# Reading a minibinder interface on a nuclear transport factor 2 family protein

Our starting design is a helical minibinder of 69 residues, set against a nuclear transport factor 2 family protein from Actinomycetes.

Target: MTHPAADRLADAINRHDLDALTACFAPGYATTFPAHPSRSFTGRDQVRSNWEKLFAAFPDIKATVTGVARTDDGVWAEWEFDGSGPDGARFHQRGVIVMVVEGELIARTRFYMEPVDAPQP

Starting design: MNFNVEEDKEELIDLFIEAAKNGTLEEVSEDLSIDAYIFMIMFQAARAANVKSGKMTYEELKEELLKSR

Co-folded model of the target and the binder:
Amino acid sequence: MTHPAADRLADAINRHDLDALTACFAPGYATTFPAHPSRSFTGRDQVRSNWEKLFAAFPDIKATVTGVARTDDGVWAEWEFDGSGPDGARFHQRGVIVMVVEGELIARTRFYMEPVDAPQP
Amino acid sequence: MNFNVEEDKEELIDLFIEAAKNGTLEEVSEDLSIDAYIFMIMFQAARAANVKSGKMTYEELKEELLKSR
């Protein structure tokens, strides 16, 4: 099961295409992180900046949409982000992003993403 | 803790180093702005590559991070 807005975003992330990634979002995009409110922000330029830094730090980072539940105004999408750095550095998160889609653009999100625990050393 | 990464970079690095030594990075990360949180992720990658491996001290890592954008 898929949703076009989530698929376009995942494809842009996986191509490391910052222009395509940014274009998935509405100009007035806003997001919250309900469990971490201080991370909330507005503007798709911030989305671009976030991913530019992540691509630089984790050149192999990929995104996978692992499930969707369609709603009247968008989609609840289950995501995995996984990138590996040298010497065991890792960016690995799983969770749900609640996405409000207007036209074909992501207008608002709520992030419920959590780091995946690594095995104890 | 509303750090601006461009203006507070050294203070953020000091905070992250102390938290890493004390095992409290997860707790510190809960209150960061998105910019500071992304910087913490980058700090963790650099820490794993250089400090956990034994290639650098935390003080050497701090100097390297302060040289970068």

The binder's third helix lies along the target. At its beginning, Ile34, Asp35 and Tyr37 meet target Arg39, Phe41, Gln46 and Gln93. Further along, Ile38, Ile41, Met42, Ala45 and Ala48 cover a surface that includes target Lys53, Phe58, Ala89 and Phe91. Just before this helix, binder residues 29, 31 and 32 form backbone hydrogen bonds with target Ser38 and Arg39.

All structures and binding effects here come from computer prediction, with no laboratory measurement behind them. Each step makes one or more replacements in the binder and is compared with the reference, the best design so far.

## 1. L32Q

Should we prioritize L32Q when choosing which binders to make?

Prediction: No, deprioritize it; modelled binding falls sharply.

Binder Leu32, in the loop before the third helix, makes a backbone hydrogen bond to target Ser38. With glutamine, the model finds no reliable placement for the binder. Glutamine has the same backbone, so the lost hydrophobic side chain may matter indirectly, perhaps by shaping the loop. We keep leucine.

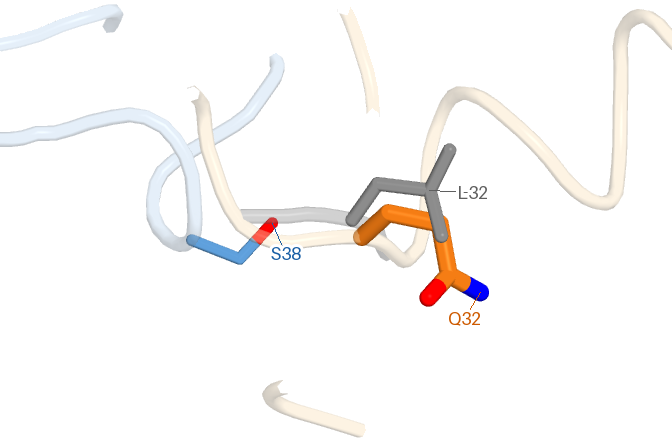
L32Q overlaid on the reference pose with target Ser38, showing the old side chain in gray, the new one in orange and the target's residues in blue. Dashes in these pictures mark polar contacts in a single prediction; some don't hold up in repeat predictions, and the text doesn't count them.

## 2. A45Y and K55I

Do A45Y and K55I together improve, impair or maintain binding?

Prediction: They likely impair it.

Binder Ala45 rests against target Phe58, while loop residue Lys55 only grazes target Asp87. The variant's position is uncertain. Tyrosine may crowd a space suited to a methyl group, and isoleucine removes a positive charge near an acid, but we cannot separate these effects. Neither is kept.

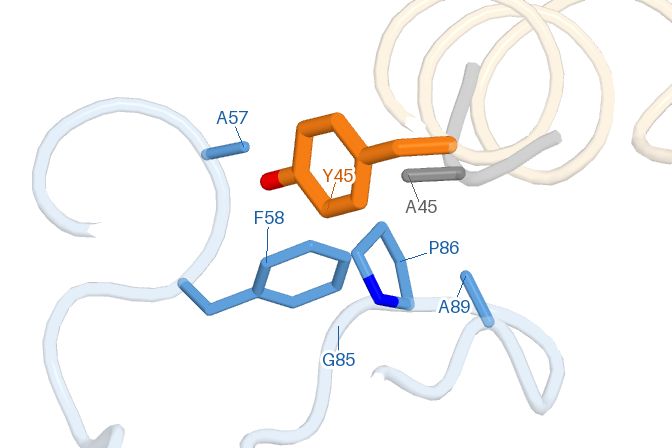
A45Y with target Ala57, Phe58, Pro86 and Ala89.

## 3. I34R and D35R

Do I34R and D35R damage binding to the target?

Prediction: They do; computed binding suffers badly.

At the start of the third helix, binder Ile34 nestles against target Arg39, Phe41 and Gln46, and Asp35 hydrogen-bonds to that glutamine. The double replacement yields no dependable complex. Long positive side chains plausibly suit neither the hydrophobic contact nor the neighbourhood of the target's arginine. The reference stands.

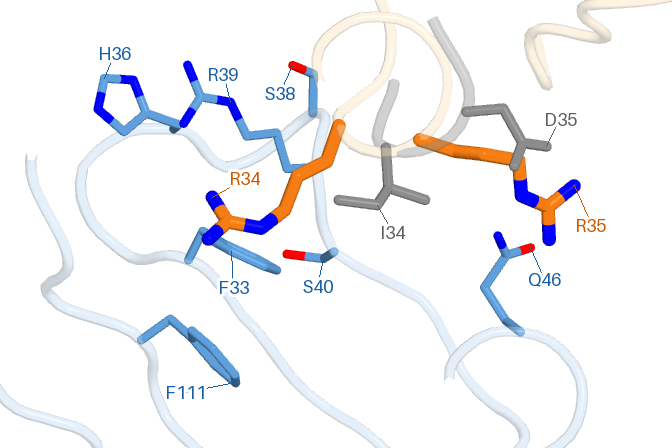
I34R and D35R overlaid on the reference pose, with target Phe33, Ser38, Arg39 and Gln46.

## 4. S33N and A48W

Do S33N and A48W strengthen or weaken the complex?

Prediction: They strengthen the modelled complex.

Binder loop position 33 only brushes target Ser38 and Arg39, whether serine or asparagine. Late in the third helix, Ala48 touches target Ala89, and Trp48 reaches Gly88 as well. A broad ring could lie well over such small residues, although the gain belongs to the pair. Both enter the reference.

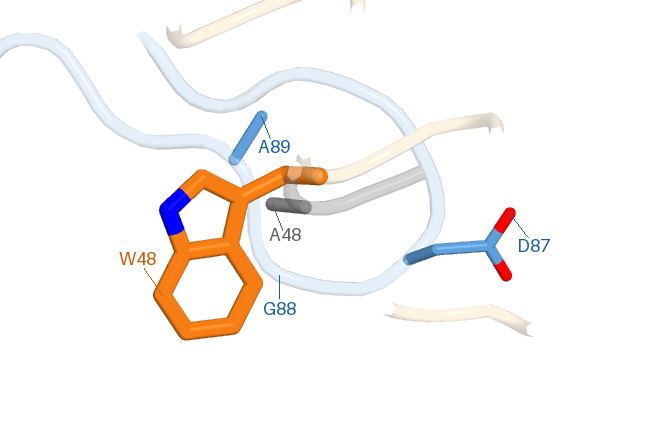
A48W with target Asp87, Gly88 and Ala89.

## 5. I34V and Y37H

Statement: I34V with Y37H would impair recognition of the target. True?

Prediction: True, recognition is expected to be severely impaired.

Binder Ile34 and Tyr37, a helical turn apart, both lean on target Arg39, and the tyrosine also hydrogen-bonds to target Gln93. With valine and histidine, the model cannot settle on an arrangement. Both side chains are smaller and may leave this patch underfilled. We discard the pair.

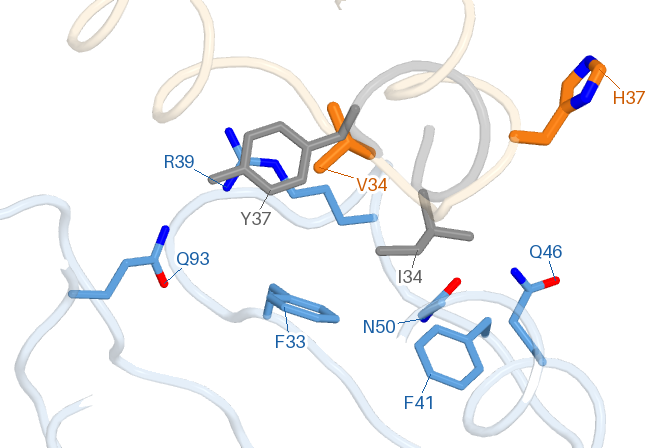
I34V and Y37H overlaid on the reference pose, with target Arg39, Phe41, Gln46 and Gln93.

## 6. Y37N

Does Y37N weaken the interaction between binder and target?

Prediction: Yes, it greatly weakens the predicted interaction.

Here position 37 changes alone, and that is enough to leave the binder without a credible pose. Asparagine can form hydrogen bonds, but it probably lacks the reach for target Gln93 and the flat surface that tyrosine offers target Arg39. Tyr37 stays.

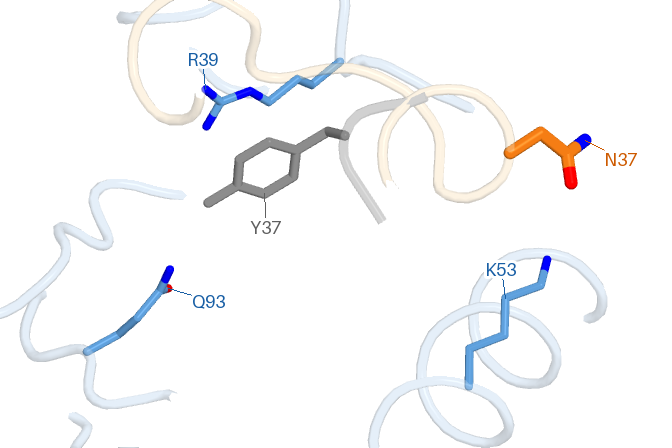
Y37N overlaid on the reference pose, with target Arg39, Lys53 and Gln93.

## 7. I38L and A49H

Should we put I38L with A49H high on the list to make?

Prediction: No, move it down; expected binding drops steeply.

Binder Ile38 lies against Asn50 and Lys53 on a target helix, whereas Ala49 hardly reaches target Pro86 and Asp87. The variant has no trustworthy placement. Leucine's different branching or histidine's bulk could be responsible; the contacts do not tell us which. Both are dropped.

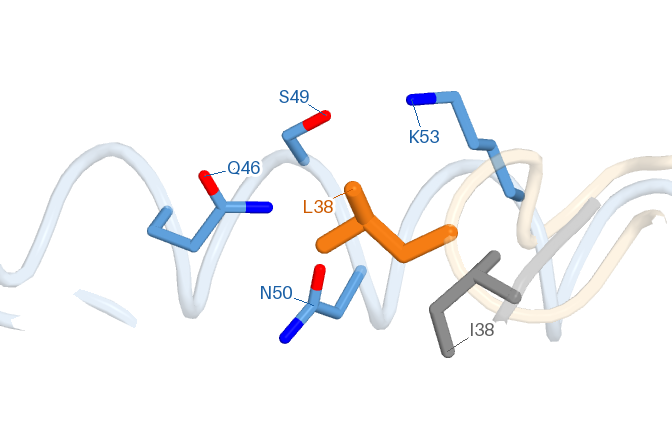
I38L overlaid on the reference pose, with target Gln46, Asn50 and Lys53.

## 8. D31N and A49K

What is your estimate for D31N with A49K: is binding improved, impaired or maintained?

Prediction: It is likely improved.

At the end of the binder's second helix, Asn31 gives up the backbone hydrogen bond that Asp31 makes to target Ser38. Lys49, like alanine, only skims target Pro86 and Asp87. These contacts do not explain the gain, though a more positive binder might suit the acidic Asp87. Both replacements are carried forward.

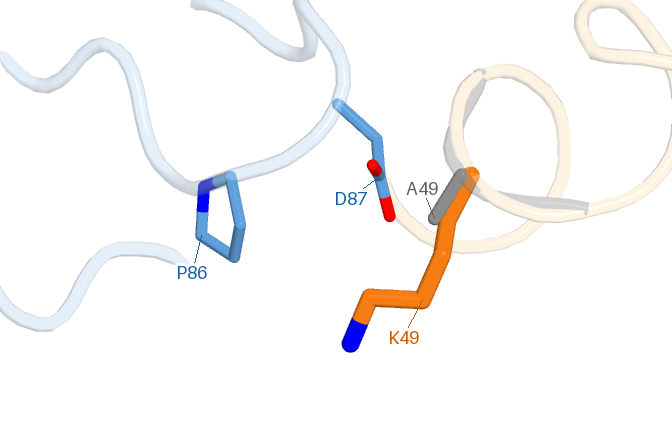
A49K with target Pro86 and Asp87.

## 9. D35T and K49F

Is binding damaged by D35T and K49F?

Prediction: It is; modelled binding suffers heavily.

In the reference, binder Asp35 hydrogen-bonds to target Gln46, and Lys49 sits at the fringe of target Pro86 and Asp87. The variant cannot be positioned with confidence. Threonine may be a poorer partner for the glutamine, and phenylalanine offers the aspartate no charge. Either could matter, and we keep neither.

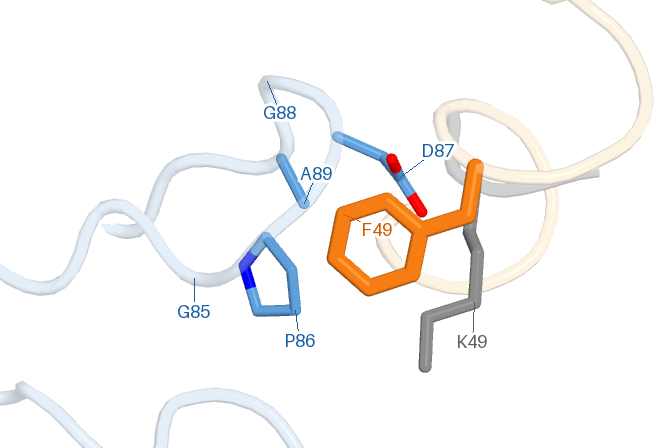
K49F overlaid on the reference pose, with target Pro86, Asp87 and Gly88.

## 10. E30R and L32R

Is the complex stronger or weaker with E30R and L32R?

Prediction: The computed complex is much weaker.

Binder Glu30, in the second helix, lightly touches target His36, Ser38 and Arg39, while Leu32 supplies its backbone bond to Ser38. No convincing pose remains. Repulsion from target Arg39 is plausible, but losing the leucine was already costly in step 1. The reference is unchanged.

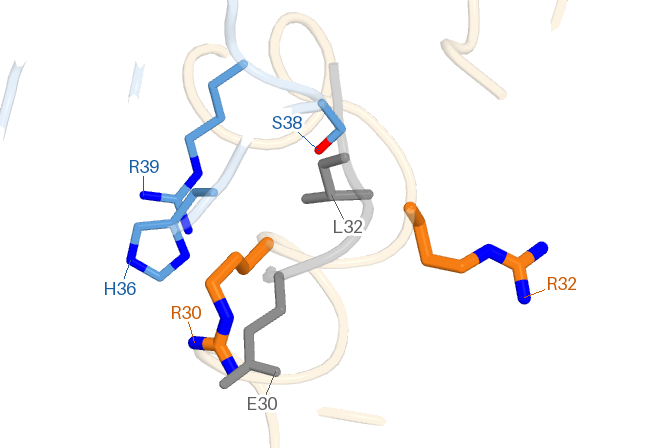
E30R and L32R overlaid on the reference pose, with target His36, Ser38 and Arg39.

## 11. M42E

Statement: M42E would impair recognition of the target. True?

Prediction: Not true; recognition is expected to improve.

Midway along the binder's third helix, Met42 lies against target Lys53. Glutamate preserves that contact and brings a negative charge near the lysine, a plausible advantage even though no salt bridge appears. Further along, binder Ser53 gains contact with target Asp87. Glu42 joins the reference.

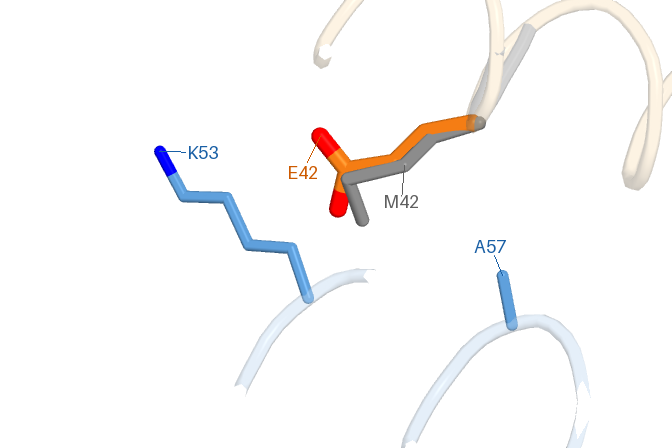
M42E with target Lys53 and Ala57.

## 12. I38Y

Does I38Y loosen the binder's hold on the target?

Prediction: Yes, the predicted hold is far weaker.

Tyr38 retains isoleucine's contacts with target Asn50 and Lys53 and adds Leu54, while binder Ile34 picks up target Phe33. Yet binder Ala45 leaves target Phe58, and binder Ser53 leaves target Asp87. The larger ring may lever the far end of the helix away, so extra local contact can be a poor bargain. We retain Ile38.

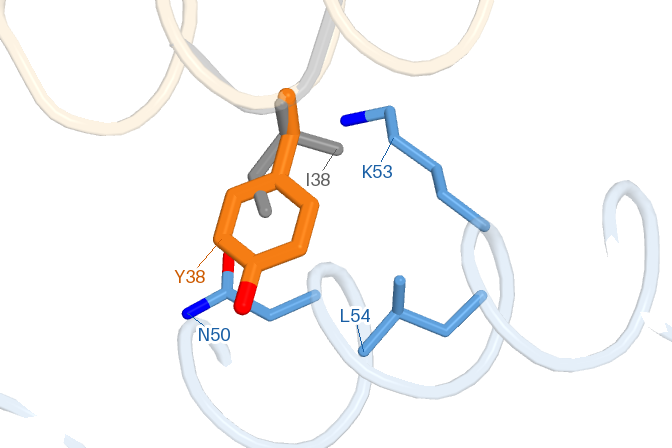
I38Y with target Asn50, Lys53 and Leu54.

## 13. S53K

Does S53K deserve priority among the binders to make?

Prediction: No, deprioritize it; computed binding falls.

A lysine beside an acid sounds attractive. At the end of the binder's third helix, it does touch target Asp87, as serine does. However, binder Lys55 loses the salt bridge it now has with that aspartate, and binder Lys49 loses contact with target Pro86. Another long, positive side chain may crowd out its neighbours. Serine stays.

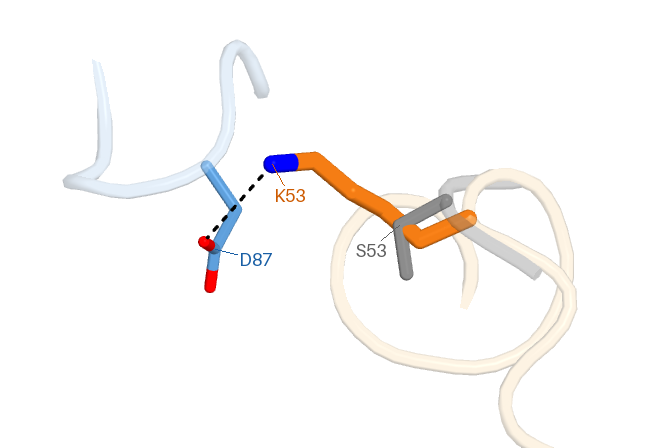
Binder replacement S53K with target Asp87.

## 14. E30N

Would you expect E30N to improve, impair or maintain binding?

Prediction: It likely maintains it.

Binder Glu30 has only a glancing contact with target Ser38. Asn30 makes a hydrogen bond to target His36 and a backbone one to Ser38, and binder Ser29 gains a hydrogen bond to target Arg39. These bonds may merely replace bonds to water, which would explain the lack of benefit. The reference keeps Glu30.

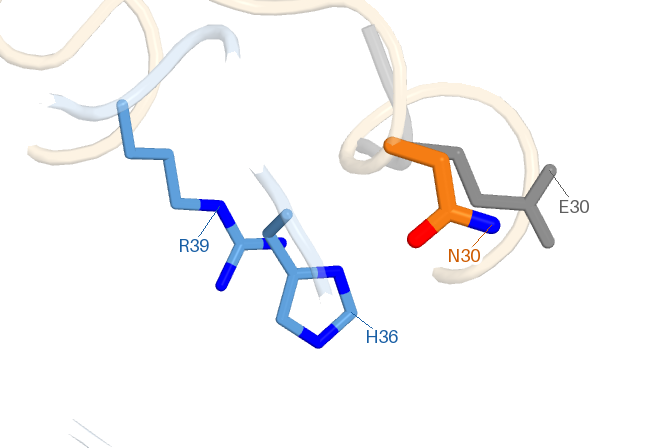
E30N with target His36 and Arg39.

## 15. L32D and W48F

Do L32D and W48F harm binding to the target?

Prediction: They do; predicted binding suffers greatly.

Binder Leu32 bonds through its backbone to target Ser38, and Trp48 covers target Gly88 and Ala89. The variant's docking is unresolved. Phenylalanine offers a smaller ring, but aspartate again removes the loop's hydrophobic side chain, so we learn little about position 48 itself. Neither replacement is adopted.

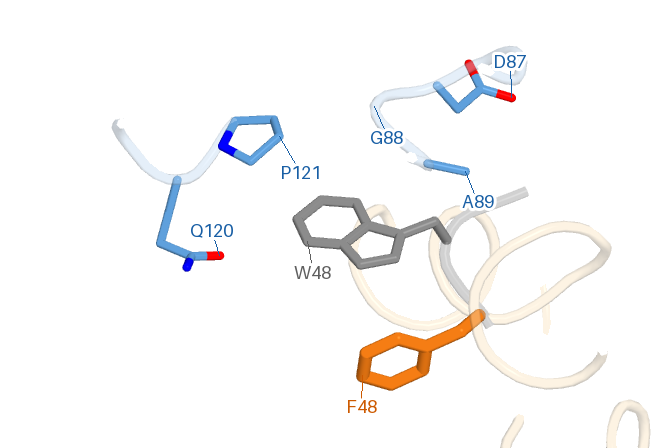
W48F overlaid on the reference pose, with target Asp87, Gly88 and Ala89.

## 16. N33T and I34Y

Do N33T and I34Y make for a stronger or a weaker complex?

Prediction: They weaken the modelled complex considerably.

Binder Asn33 is marginal to the interface, whereas Ile34 now fits among target Arg39, Phe41, Gln46 and Asn50. The model offers no reliable pose for the variant. Tyrosine may be too large for that niche, though threonine could also disturb the loop leading into the helix. We set both aside.

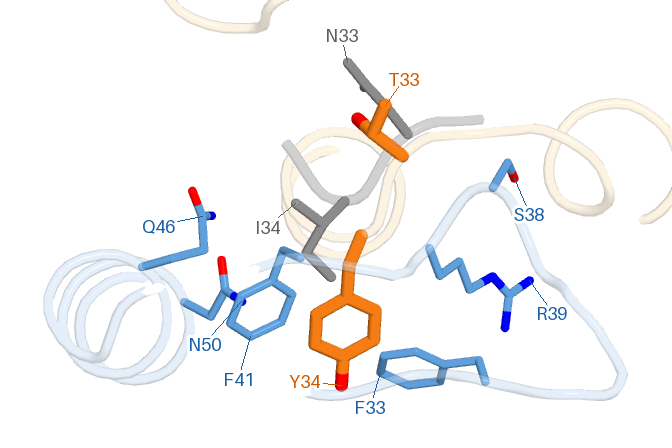
I34Y and N33T with target Ser38, Arg39, Phe41, Gln46 and Asn50.

## 17. L32I and Y37D

Statement: L32I with Y37D would impair recognition of the target. True?

Prediction: True, computed recognition is strongly impaired.

Binder Leu32 still bonds to target Ser38, and Tyr37 still rests on target Arg39, though its bond to Gln93 is now absent. The variant finds no secure placement. Aspartate might attract the arginine, but it removes the ring, as asparagine did in step 6. Whether isoleucine alone could serve at position 32 remains open. Neither is kept.

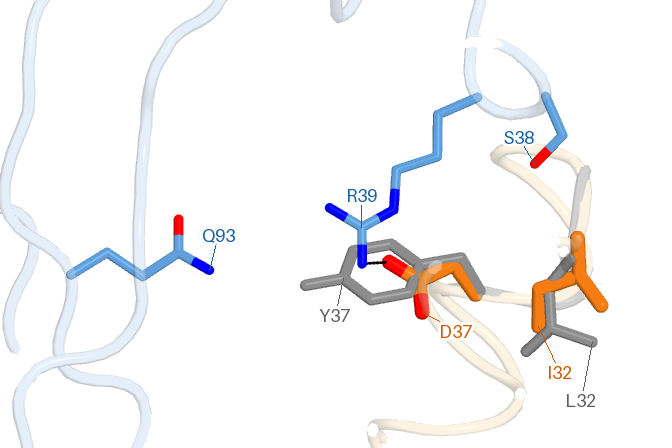
L32I and Y37D with target Ser38, Arg39 and Gln93.

## 18. S29A

Does S29A weaken the interaction with the target?

Prediction: No, the modelled interaction is essentially unaffected.

Binder Ser29, in the second helix, makes a backbone hydrogen bond to target Arg39, and alanine makes the same bond. The serine hydroxyl therefore seems dispensable. With nothing gained, the reference keeps serine.

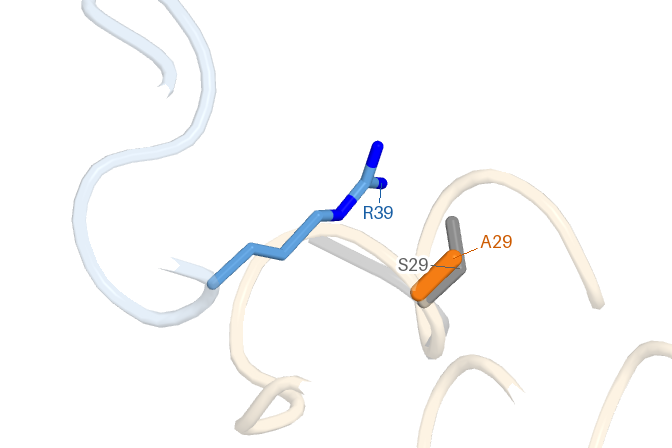
S29A with target Arg39.

## What this target wants from a binder

The best design is the reference reached in step 11, carrying D31N, S33N, M42E, A48W and A49K. It is predicted to bind far better than the start, and its interface is modelled with confidence.

Final design: MNFNVEEDKEELIDLFIEAAKNGTLEEVSENLNIDAYIFMIEFQAARWKNVKSGKMTYEELKEELLKSR

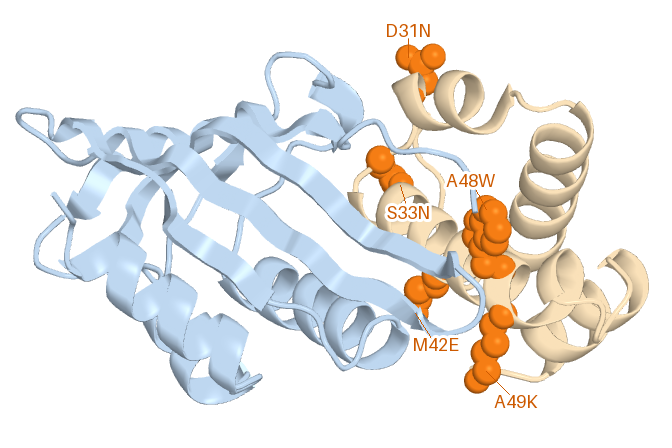
The whole final complex, with the target in pale blue, the binder in pale orange and the side chains that differ from the start as orange spheres.

Around target Ser38, Arg39 and Gln46, the predictions favor leucine at binder position 32 and a large aromatic ring, tyrosine, at 37. They also favor keeping the compact, hydrophobic Ile34 and the hydrogen-bonding Asp35, although these were changed only in pairs. Positions 29 and 30 tolerate the replacements tried singly.

In the middle of the helix, they favor isoleucine at 38 and an acidic side chain at 42, beside target Lys53. Binder Ile41, never varied, and the small Ala45 supply hydrophobic contact with target Phe58.

Along target Pro86 to Ala89, the favored arrangement has a broad tryptophan at binder position 48 and lysine at 49, each introduced alongside another replacement. A small serine at 53 accompanies Lys55's salt bridge to target Asp87.

The predictions argue against polar replacements for binder Leu32, shrinking Tyr37, a bulky ring at 38, another lysine at 53, and pairs of arginines near target Arg39. They favor side chains that fit locally while leaving the whole helix seated.